# Fitting a helical minibinder to a DUF3168 domain-containing protein

The surface that the binder covered on its target, a bacterial DUF3168 domain-containing protein, consisted of strands and adjoining loops. It was largely hydrophobic and rich in leucine, with a few polar and charged side chains.

Target sequence: MTASDFKLYAYSVPFLCGEQADPCCACAPLRPGRYATEINIHNWQGKPAPLLKRAIPLVLAGAVGGREPAVQAAKTLEALLLPAHNATMDDCCRLTALLLGAPPAGPLPLTAGILEIISTVELNVTAVYTASDGGGAPSIDVQQIVARTLTL

Starting binder, 72 residues: SEEEEEDFRLQIRPIEIAVMYFDGEPKEDVERAAEEGIEIYREAARKSPKFAESYRFYIRILERIIARLRAQ

Computed backbone of the complex, before any changes:
Amino acid sequence: MTASDFKLYAYSVPFLCGEQADPCCACAPLRPGRYATEINIHNWQGKPAPLLKRAIPLVLAGAVGGREPAVQAAKTLEALLLPAHNATMDDCCRLTALLLGAPPAGPLPLTAGILEIISTVELNVTAVYTASDGGGAPSIDVQQIVARTLTL
Amino acid sequence: SEEEEEDFRLQIRPIEIAVMYFDGEPKEDVERAAEEGIEIYREAARKSPKFAESYRFYIRILERIIARLRAQ
């Protein structure tokens, strides 16, 4: 039999950040509203977890770049060594700063895409999605992100 | 500390090389990165008993990548 396999754990996390204004045009990516995503990464294991993060922006500050047939490639954002039993968060502030190179000066038009998190250590990754149209309490959805394994 | 900073870089690098492999980057580039990594991990394992087990594990991963590239 072959030697034991080496596995990488890959998490593909959709994110939605910023405002979709009332559209002047028929082809808005989302309904009007304000959107936020918080991605929580928890290392529940007893050893440090190296993380590599890549992003695939599909809408960047209102500009649609990843609508079929157009495609977008992953871009390396950063790396992190997450200590055992620690957690970290990638919220919209962090994600848009990494994608745009600086914090935005004012309200950001919609930025949306995929955050890819890759590690040699299996993690607990959850995404919290909030949306508001200004008319009441925001809606909230929480999604557990299942790892995809890459086998060597 | 300097040792901790070096370990951080070394813990990330195998993921970077594996991603190059799965992304389909040119075989010569991936093989070169893996071979360079193996030499670095051999020296690092000798210098740092605390992390040597993880570095030897990374050597096995990089050797696996090279073997797969050469079998293509």
């Amino acid at each position: 039999m072959t030697a034991s396999d080496f596995k990488l754990y890959a998490y593909s996390v959709p994110f939605l950040c910023g405002e979709q204004a009332d559209p002047c045009c028929a082809c808005a990516p989302l309904r009007p509203g304000r959107y936020a995503t918080e991605i929580n990464i928890h290392n529940w294991q007893g050893k440090p977890a190296p993380l590599l993060k890549r992003a695939i922006p599909l809408v960047l500050a209102g500009a649609v770049g990843g609508r079929e047939p157009a495609v977008q490639a992953a871009k390396t954002l950063e790396a992190l060594l997450l200590p055992a039993h620690n957690a970290t968060m990638d919220d919209c502030c962090r994600l848009t700063a990494l994608l745009l190179g600086a914090p935005p000066a004012g309200p950001l038009p919609l930025t949306a895409g995929i955050l890819e998190i890759i590690s040699t250590v299996e993690l607990n990754v959850t995404a919290v999605y909030t949306a508001s149209d200004g008319g009441g309490a925001p809606s909230i959805d929480v999604q557990q992100i299942v790892a995809r394994t890459l086998t060597l | 500390s300097e040792e901790e900073e070096e370990d951080f870089r070394l813990q990330i690098r195998p993921i970077e090389i594996a991603v190059m492999y799965f992304d389909g980057e040119p075989k010569e580039d991936v093989e070169r990165a893996a071979e360079e990594g193996i030499e670095i991990y051999r020296e690092a394992a000798r210098k740092s008993p605390k992390f040597a087990e993880s570095y030897r594990f990374y050597i096995r991963i990089l050797e696996r990548i090279i073997a797969r590239l050469r079998a293509q």

All structures and effects described here were computed, and none was measured.

The binder's first helix ran from target L81, past P50, L52 and I118, to R54 and L150. Its third helix met target F6 and L152. Each candidate was made from the baseline, the best design up to that point, and compared with it.

## F51Y, R64K and R68K

The predicted binding outcome for F51Y, R64K and R68K, relative to the baseline, was a wash. Binder K64 kept arginine's hydrogen bonds to the backbone of target S4 and L152 and added a salt bridge to D5. Binder K68 still lay against target L152, Y51 made no lasting contact, and binder E16 left target L52. The baseline was retained.

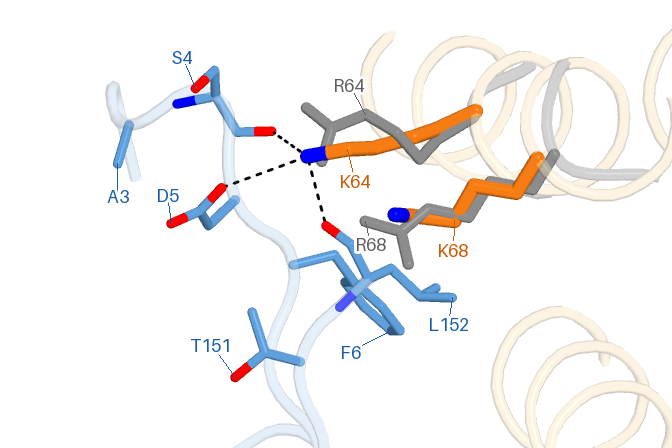
R64K and R68K near target S4, D5 and L152, with old side chains gray, new ones orange and target residues blue. Only one of the repeated predictions is pictured each time, with dashes for its possible hydrogen bonds; the text counts only contacts that most of the models share.

## D7L, Y21F and F22A

The D7L, Y21F and F22A candidate showed a loss of predicted affinity. Binder F22 had rested on target L8, L150 and L152, whereas alanine only grazed L150. Binder F21 still met target L152 and binder L7 gained target L81, but binder F8 lost its packing there. Removing the large ring at position 22 was a likely cost.

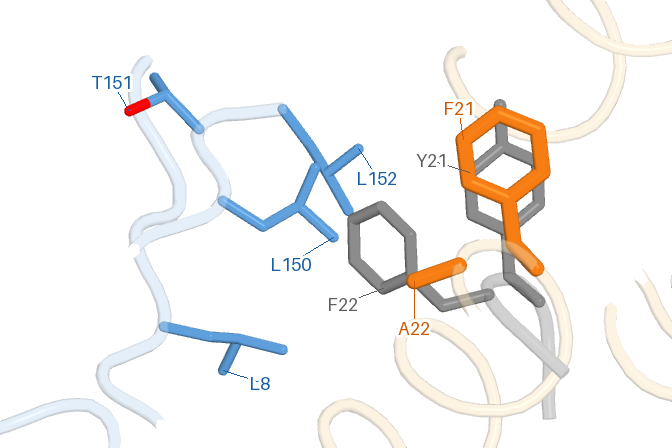
F22A and Y21F beside target L8, L150 and L152.

## I15V, D23T and I65L

With I15V, D23T and I65L, recognition of the target was predicted to deteriorate. The shorter binder V15 gave up target P50, S119 and T120, although it reached L8. Uncharged binder T23 lost the salt bridge to target R54, and binder L65 merely brushed target L152. Any of these changes could have contributed.

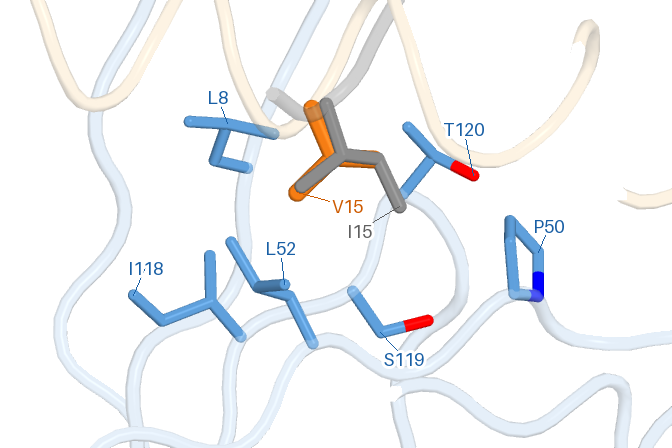
I15V among target L8, P50, L52 and I118.

## F22V and F57A

Engineered into the baseline, F22V and F57A loosened predicted binding. Binder V22 scarcely reached target L150 and no longer covered L8 or L152, while binder A57 lost target F6. Both replacements were hydrophobic, so the probable shortcoming was size: neither could bury as much surface as an aromatic ring.

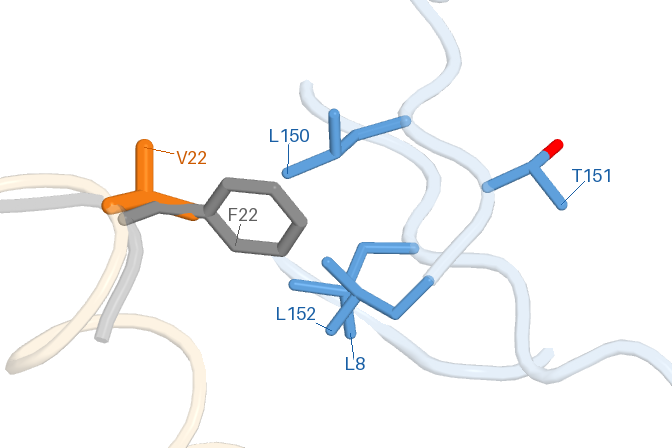
F22V beside target L8, L150 and L152.

## D7E and D23E

The computed verdict on D7E and D23E was detrimental. Each kept its charge and added a methylene group. Binder E23 still paired with target R54, but binder E7 lost a faint contact with target L81, and binder V19 left target I118. Binder R68 gained a backbone hydrogen bond to target L152. The longer salt bridge may have shifted nearby packing.

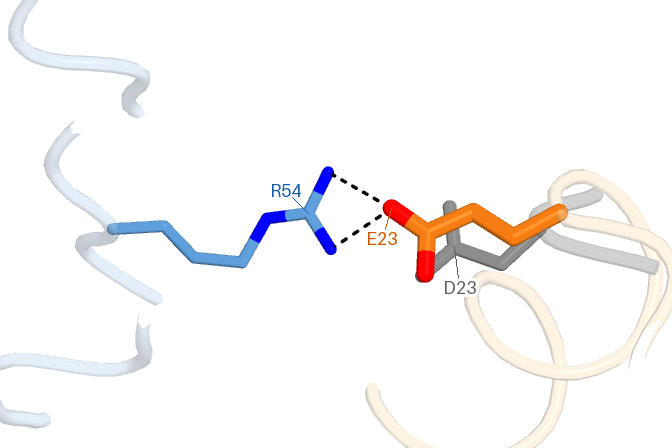
D23E opposite target R54.

## Q11I and I15V

The modelled grip of the Q11I and I15V candidate neither tightened nor loosened appreciably. Binder V15 only skimmed the patch that isoleucine had filled, while binder I11 settled onto target P50 and L81, which glutamine had hardly reached. New hydrophobic packing may have offset the loss one helical turn away. Neither substitution was kept.

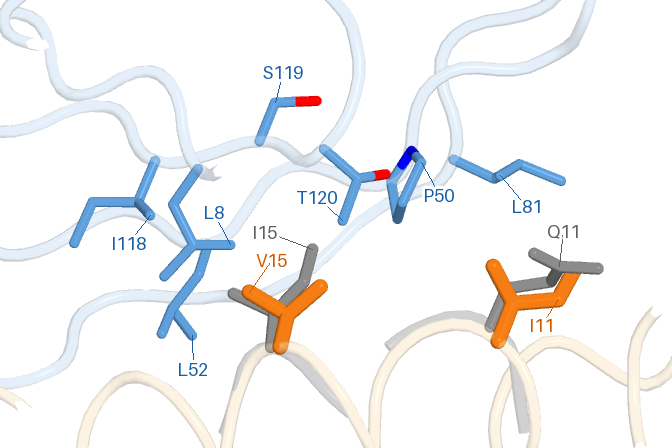
I15V and Q11I near target P50, L52, L81 and I118.

## F8M, I15K and R68K

Against the baseline, the predicted outcome for F8M, I15K and R68K was a large loss. Binder K15 kept only target P50 and T120, binder M8 kept only target L81, and binder K68 drew back from target L152. R68K had been tolerated earlier, which cast suspicion on the missing ring and on the charge brought into a hydrophobic patch.

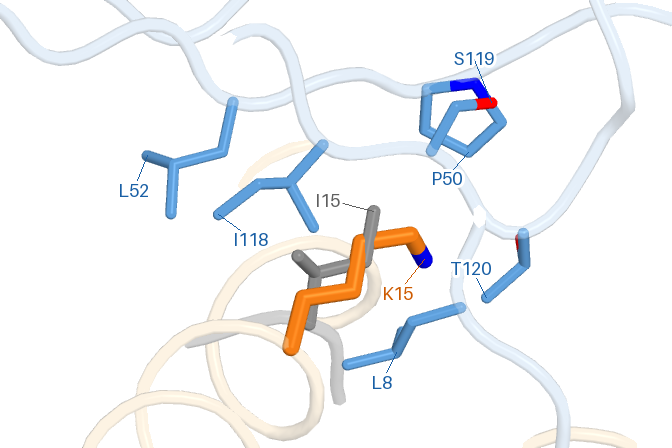
I15K among target P50, L52, I118 and T120.

## I12R, Y58F and R64A

Combining I12R, Y58F and R64A led to a steep fall in predicted affinity. The complex could not be modelled reliably, so its contacts were unknown. In the baseline, binder I12 had covered target P50 and A79, binder R64 had hydrogen-bonded to the target backbone, and Y58 had made no stable contact. Charging position 12 and truncating position 64 were both plausible causes.

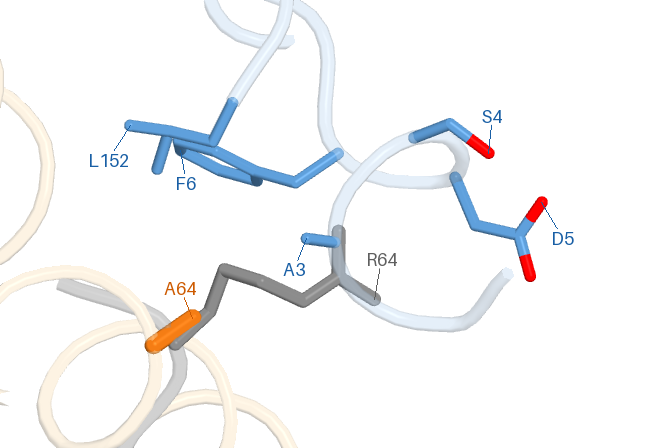
R64A near target S4, D5 and L152.

## K47R and R64K

With K47R and R64K in place, recognition of the target was expected to improve. Binder position 47, on the second helix, had no lasting target contact with either side chain. Binder K64 kept its packing and hydrogen bond at target L152 but lost the bond to S4. The contacts did not explain the gain. Both substitutions entered the baseline.

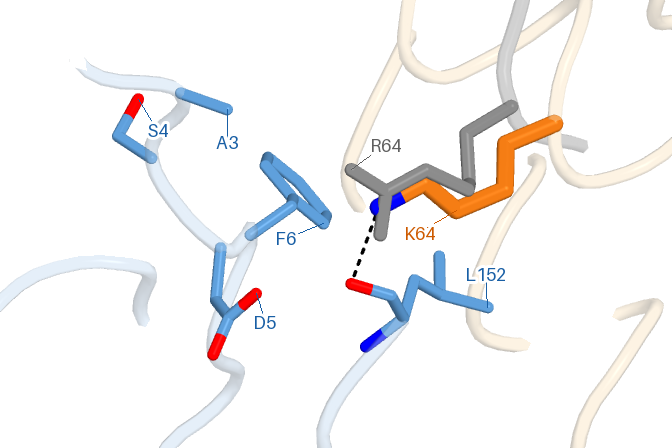
R64K near target S4, D5 and L152.

## I15T and I61N

Introduced into the new baseline, I15T and I61N greatly weakened predicted binding. Binder T15 lost target L8, I118 and S119. Binder N61 still touched target F6, but binder F57 left that ring and binder K64 released target L152. Polar groups are costly to bury without hydrogen-bond partners, which may have unsettled both helices.

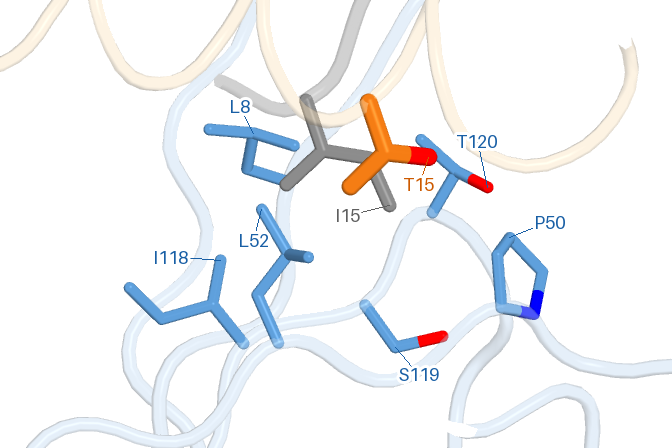
I15T among target L8, P50, L52 and I118.

## V19P, F22Y and F57W

The prediction for V19P, F22Y and F57W was strongly detrimental, and no trustworthy pose emerged. The original residues had covered target I118, the leucines around L150, and F6, respectively. Proline lacks the backbone amide hydrogen that a helix needs and may have distorted the first helix, although the enlarged aromatics could also have fitted poorly.

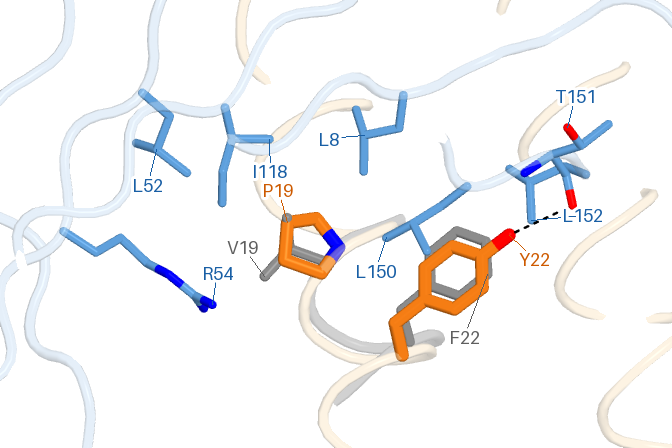
F22Y and V19P with target L8, I118, L150 and L152.

## E16R, Y21A and I65Q

The computed grip of the E16R, Y21A and I65Q candidate loosened sharply. Binder R16 still lay on target L52, but binder A21 and Q65 both lost target L152, and binder K64 lost its hydrogen bond there. Dismantling the hydrophobic cradle around this terminal leucine was the likeliest explanation.

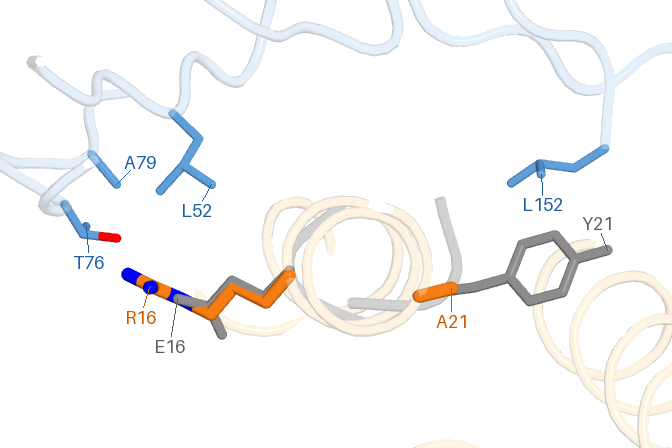
E16R and Y21A near target L52 and L152.

## E16Y and A18Y

For E16Y and A18Y, the predicted binding outcome was a heavy loss. Binder Y16 stayed on target L52, and binder Y18 pressed against target F6, L8 and L152, which alanine had only grazed. However, binder I15 and F22 lost target L8, and binder V19 lost target I118. Bulk at position 18 may have propped its neighbors away from the surface.

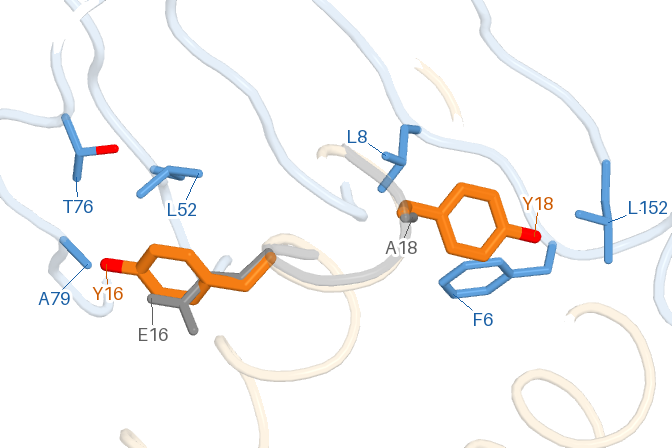
A18Y and E16Y with target F6, L8, L52 and L152.

## V19L, R42K and I61T

The V19L, R42K and I61T candidate gained predicted affinity. Binder V19 had rested on target I118 alone, whereas the longer leucine also reached L8 and R54. Binder T61 kept target F6, and binder K42 remained off the interface. Leucine's reach was a plausible source of the gain, though it was not tested alone. All three were carried forward.

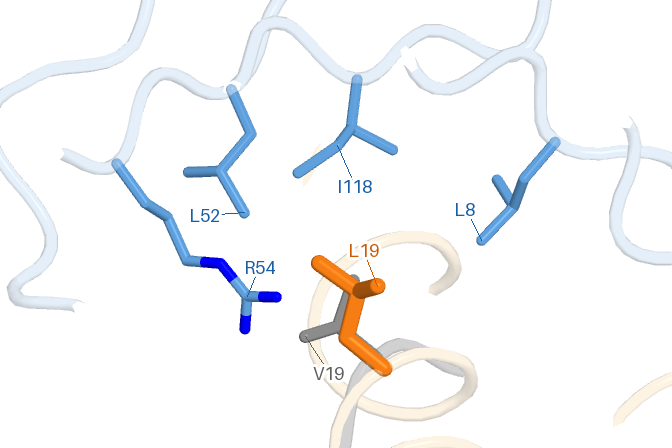
V19L beside target L8, R54 and I118.

## I15L and D23E

Once I15L and D23E were made, modelled recognition of the target deteriorated. Binder L15 kept isoleucine's partners and added target L51, and binder E23 preserved the salt bridge to target R54. Yet binder L19 slipped off R54 and binder Y58 off target F6. D23E had again accompanied lost packing at position 19, suggesting that the acid's length mattered, although I15L could have shared responsibility.

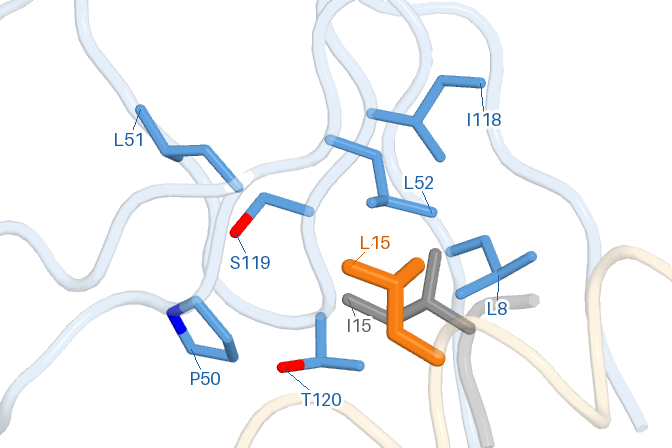
I15L among target P50, L51, L52 and I118.

## A18L, L19D and R68T

Built into the baseline, A18L, L19D and R68T severely loosened predicted binding, leaving the binder's placement uncertain. Aspartate put a charge where leucine had covered target L8 and I118, and nearby target R54 apparently did not compensate. Crowding at binder position 18, or shortening binder R68 beside target L152, may have added to the loss.

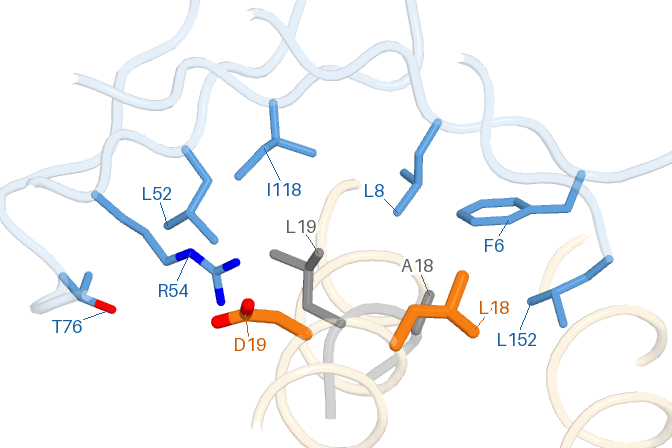
L19D and A18L, laid onto the baseline's pose, near target F6, L8, R54 and I118.

## E2A and P14M

The computed verdict on E2A and P14M was beneficial. Binder position 2 stayed clear of the target, and binder M14 lay on target F6 as proline had. Binder F8 gained target P50 and binder F22 gained target L8 and T151, while binder I15 lost target I118 and S119. Removing a proline may have let the helix settle more favorably. This candidate became the baseline.

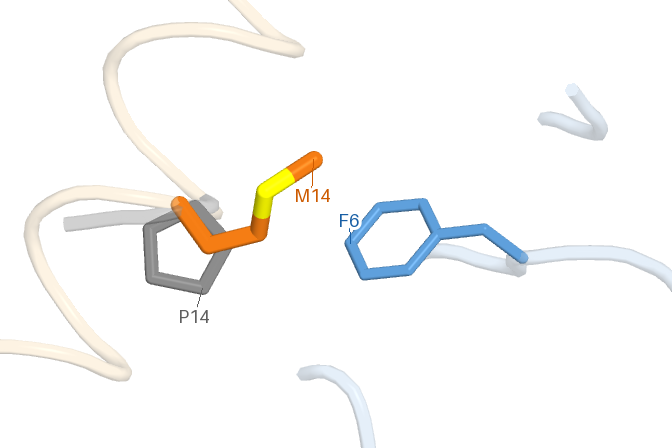
P14M beside target F6.

## I15T and Y58G

The predicted grip of the I15T and Y58G candidate loosened. Binder T15 held target L52 and T120 but lost L8 and P50. Glycine removed the ring that binder Y58 had by then placed against target F6, and probably made the third helix more flexible. Their separate costs were not resolved.

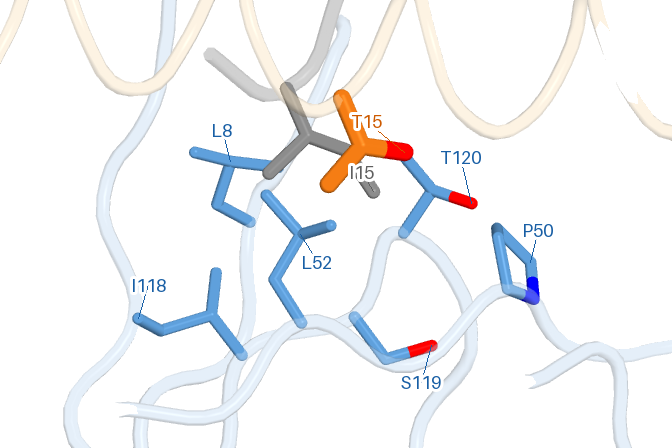
I15T among target L8, P50, L52 and T120.

## F8L, M14R and F57M

Compared with the baseline, the expected binding outcome for F8L, M14R and F57M was a loss. Binder L8 no longer reached target A79, and binder M57 gave up target S4, D5 and F6. Binder R14 still touched target F6, but binder Y58 did not. The aliphatic replacements seemed to cover these surfaces less well than rings, although the new charge may also have mattered.

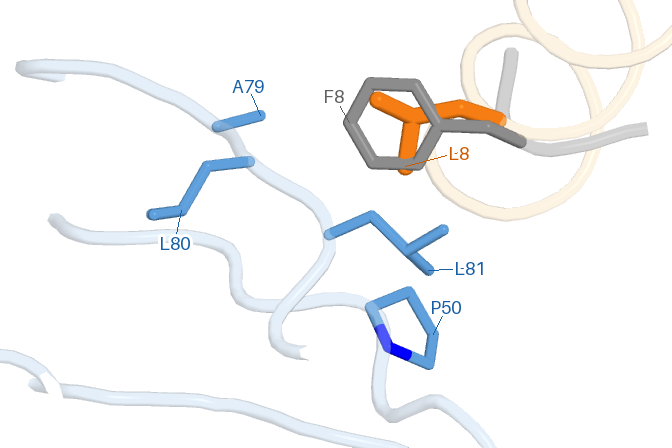
F8L beside target P50, A79, L80 and L81.

## The resulting design

The best design carried E2A, P14M, V19L, R42K, K47R, I61T and R64K. It was predicted to bind far better than the starting binder, and its interface was modelled with confidence.

Final sequence: SAEEEEDFRLQIRMIEIALMYFDGEPKEDVERAAEEGIEIYKEAARRSPKFAESYRFYIRTLEKIIARLRAQ

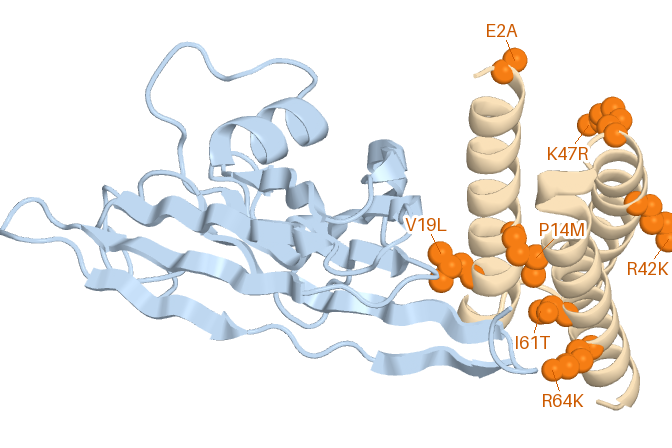
The whole final complex, with the target pale blue, the binder pale orange and side chains that differ from the start as orange spheres.

## What this target wants from a binder

Because substitutions always came in groups, preferences at single positions remained inferences. The predictions favored a continuous hydrophobic face on the binder's first helix: F8 and I12 over target P50 and A79, isoleucine at 15 on target P50 and L52, leucine at 19 across target L8 and I118, and phenylalanine at 22 against target L150 and L152. They also favored methionine at binder position 14, a small residue at 18, and aspartate at 23 opposite target R54.

Target F6 was best served by binder aromatics F57 and Y58, with M14 and T61 alongside. Target L152 called for enclosure by binder Y21, F22 and I65, with binder K64 hydrogen-bonding to its backbone and pairing with target D5.

The predictions disfavored candidates with charge at binder positions 12, 15 or 19, threonine at 15, proline at 19, bulk at 18, glutamate at 23, or smaller side chains in place of the interface aromatics. New contacts were no guarantee of stronger predicted binding, particularly when neighboring residues lost theirs.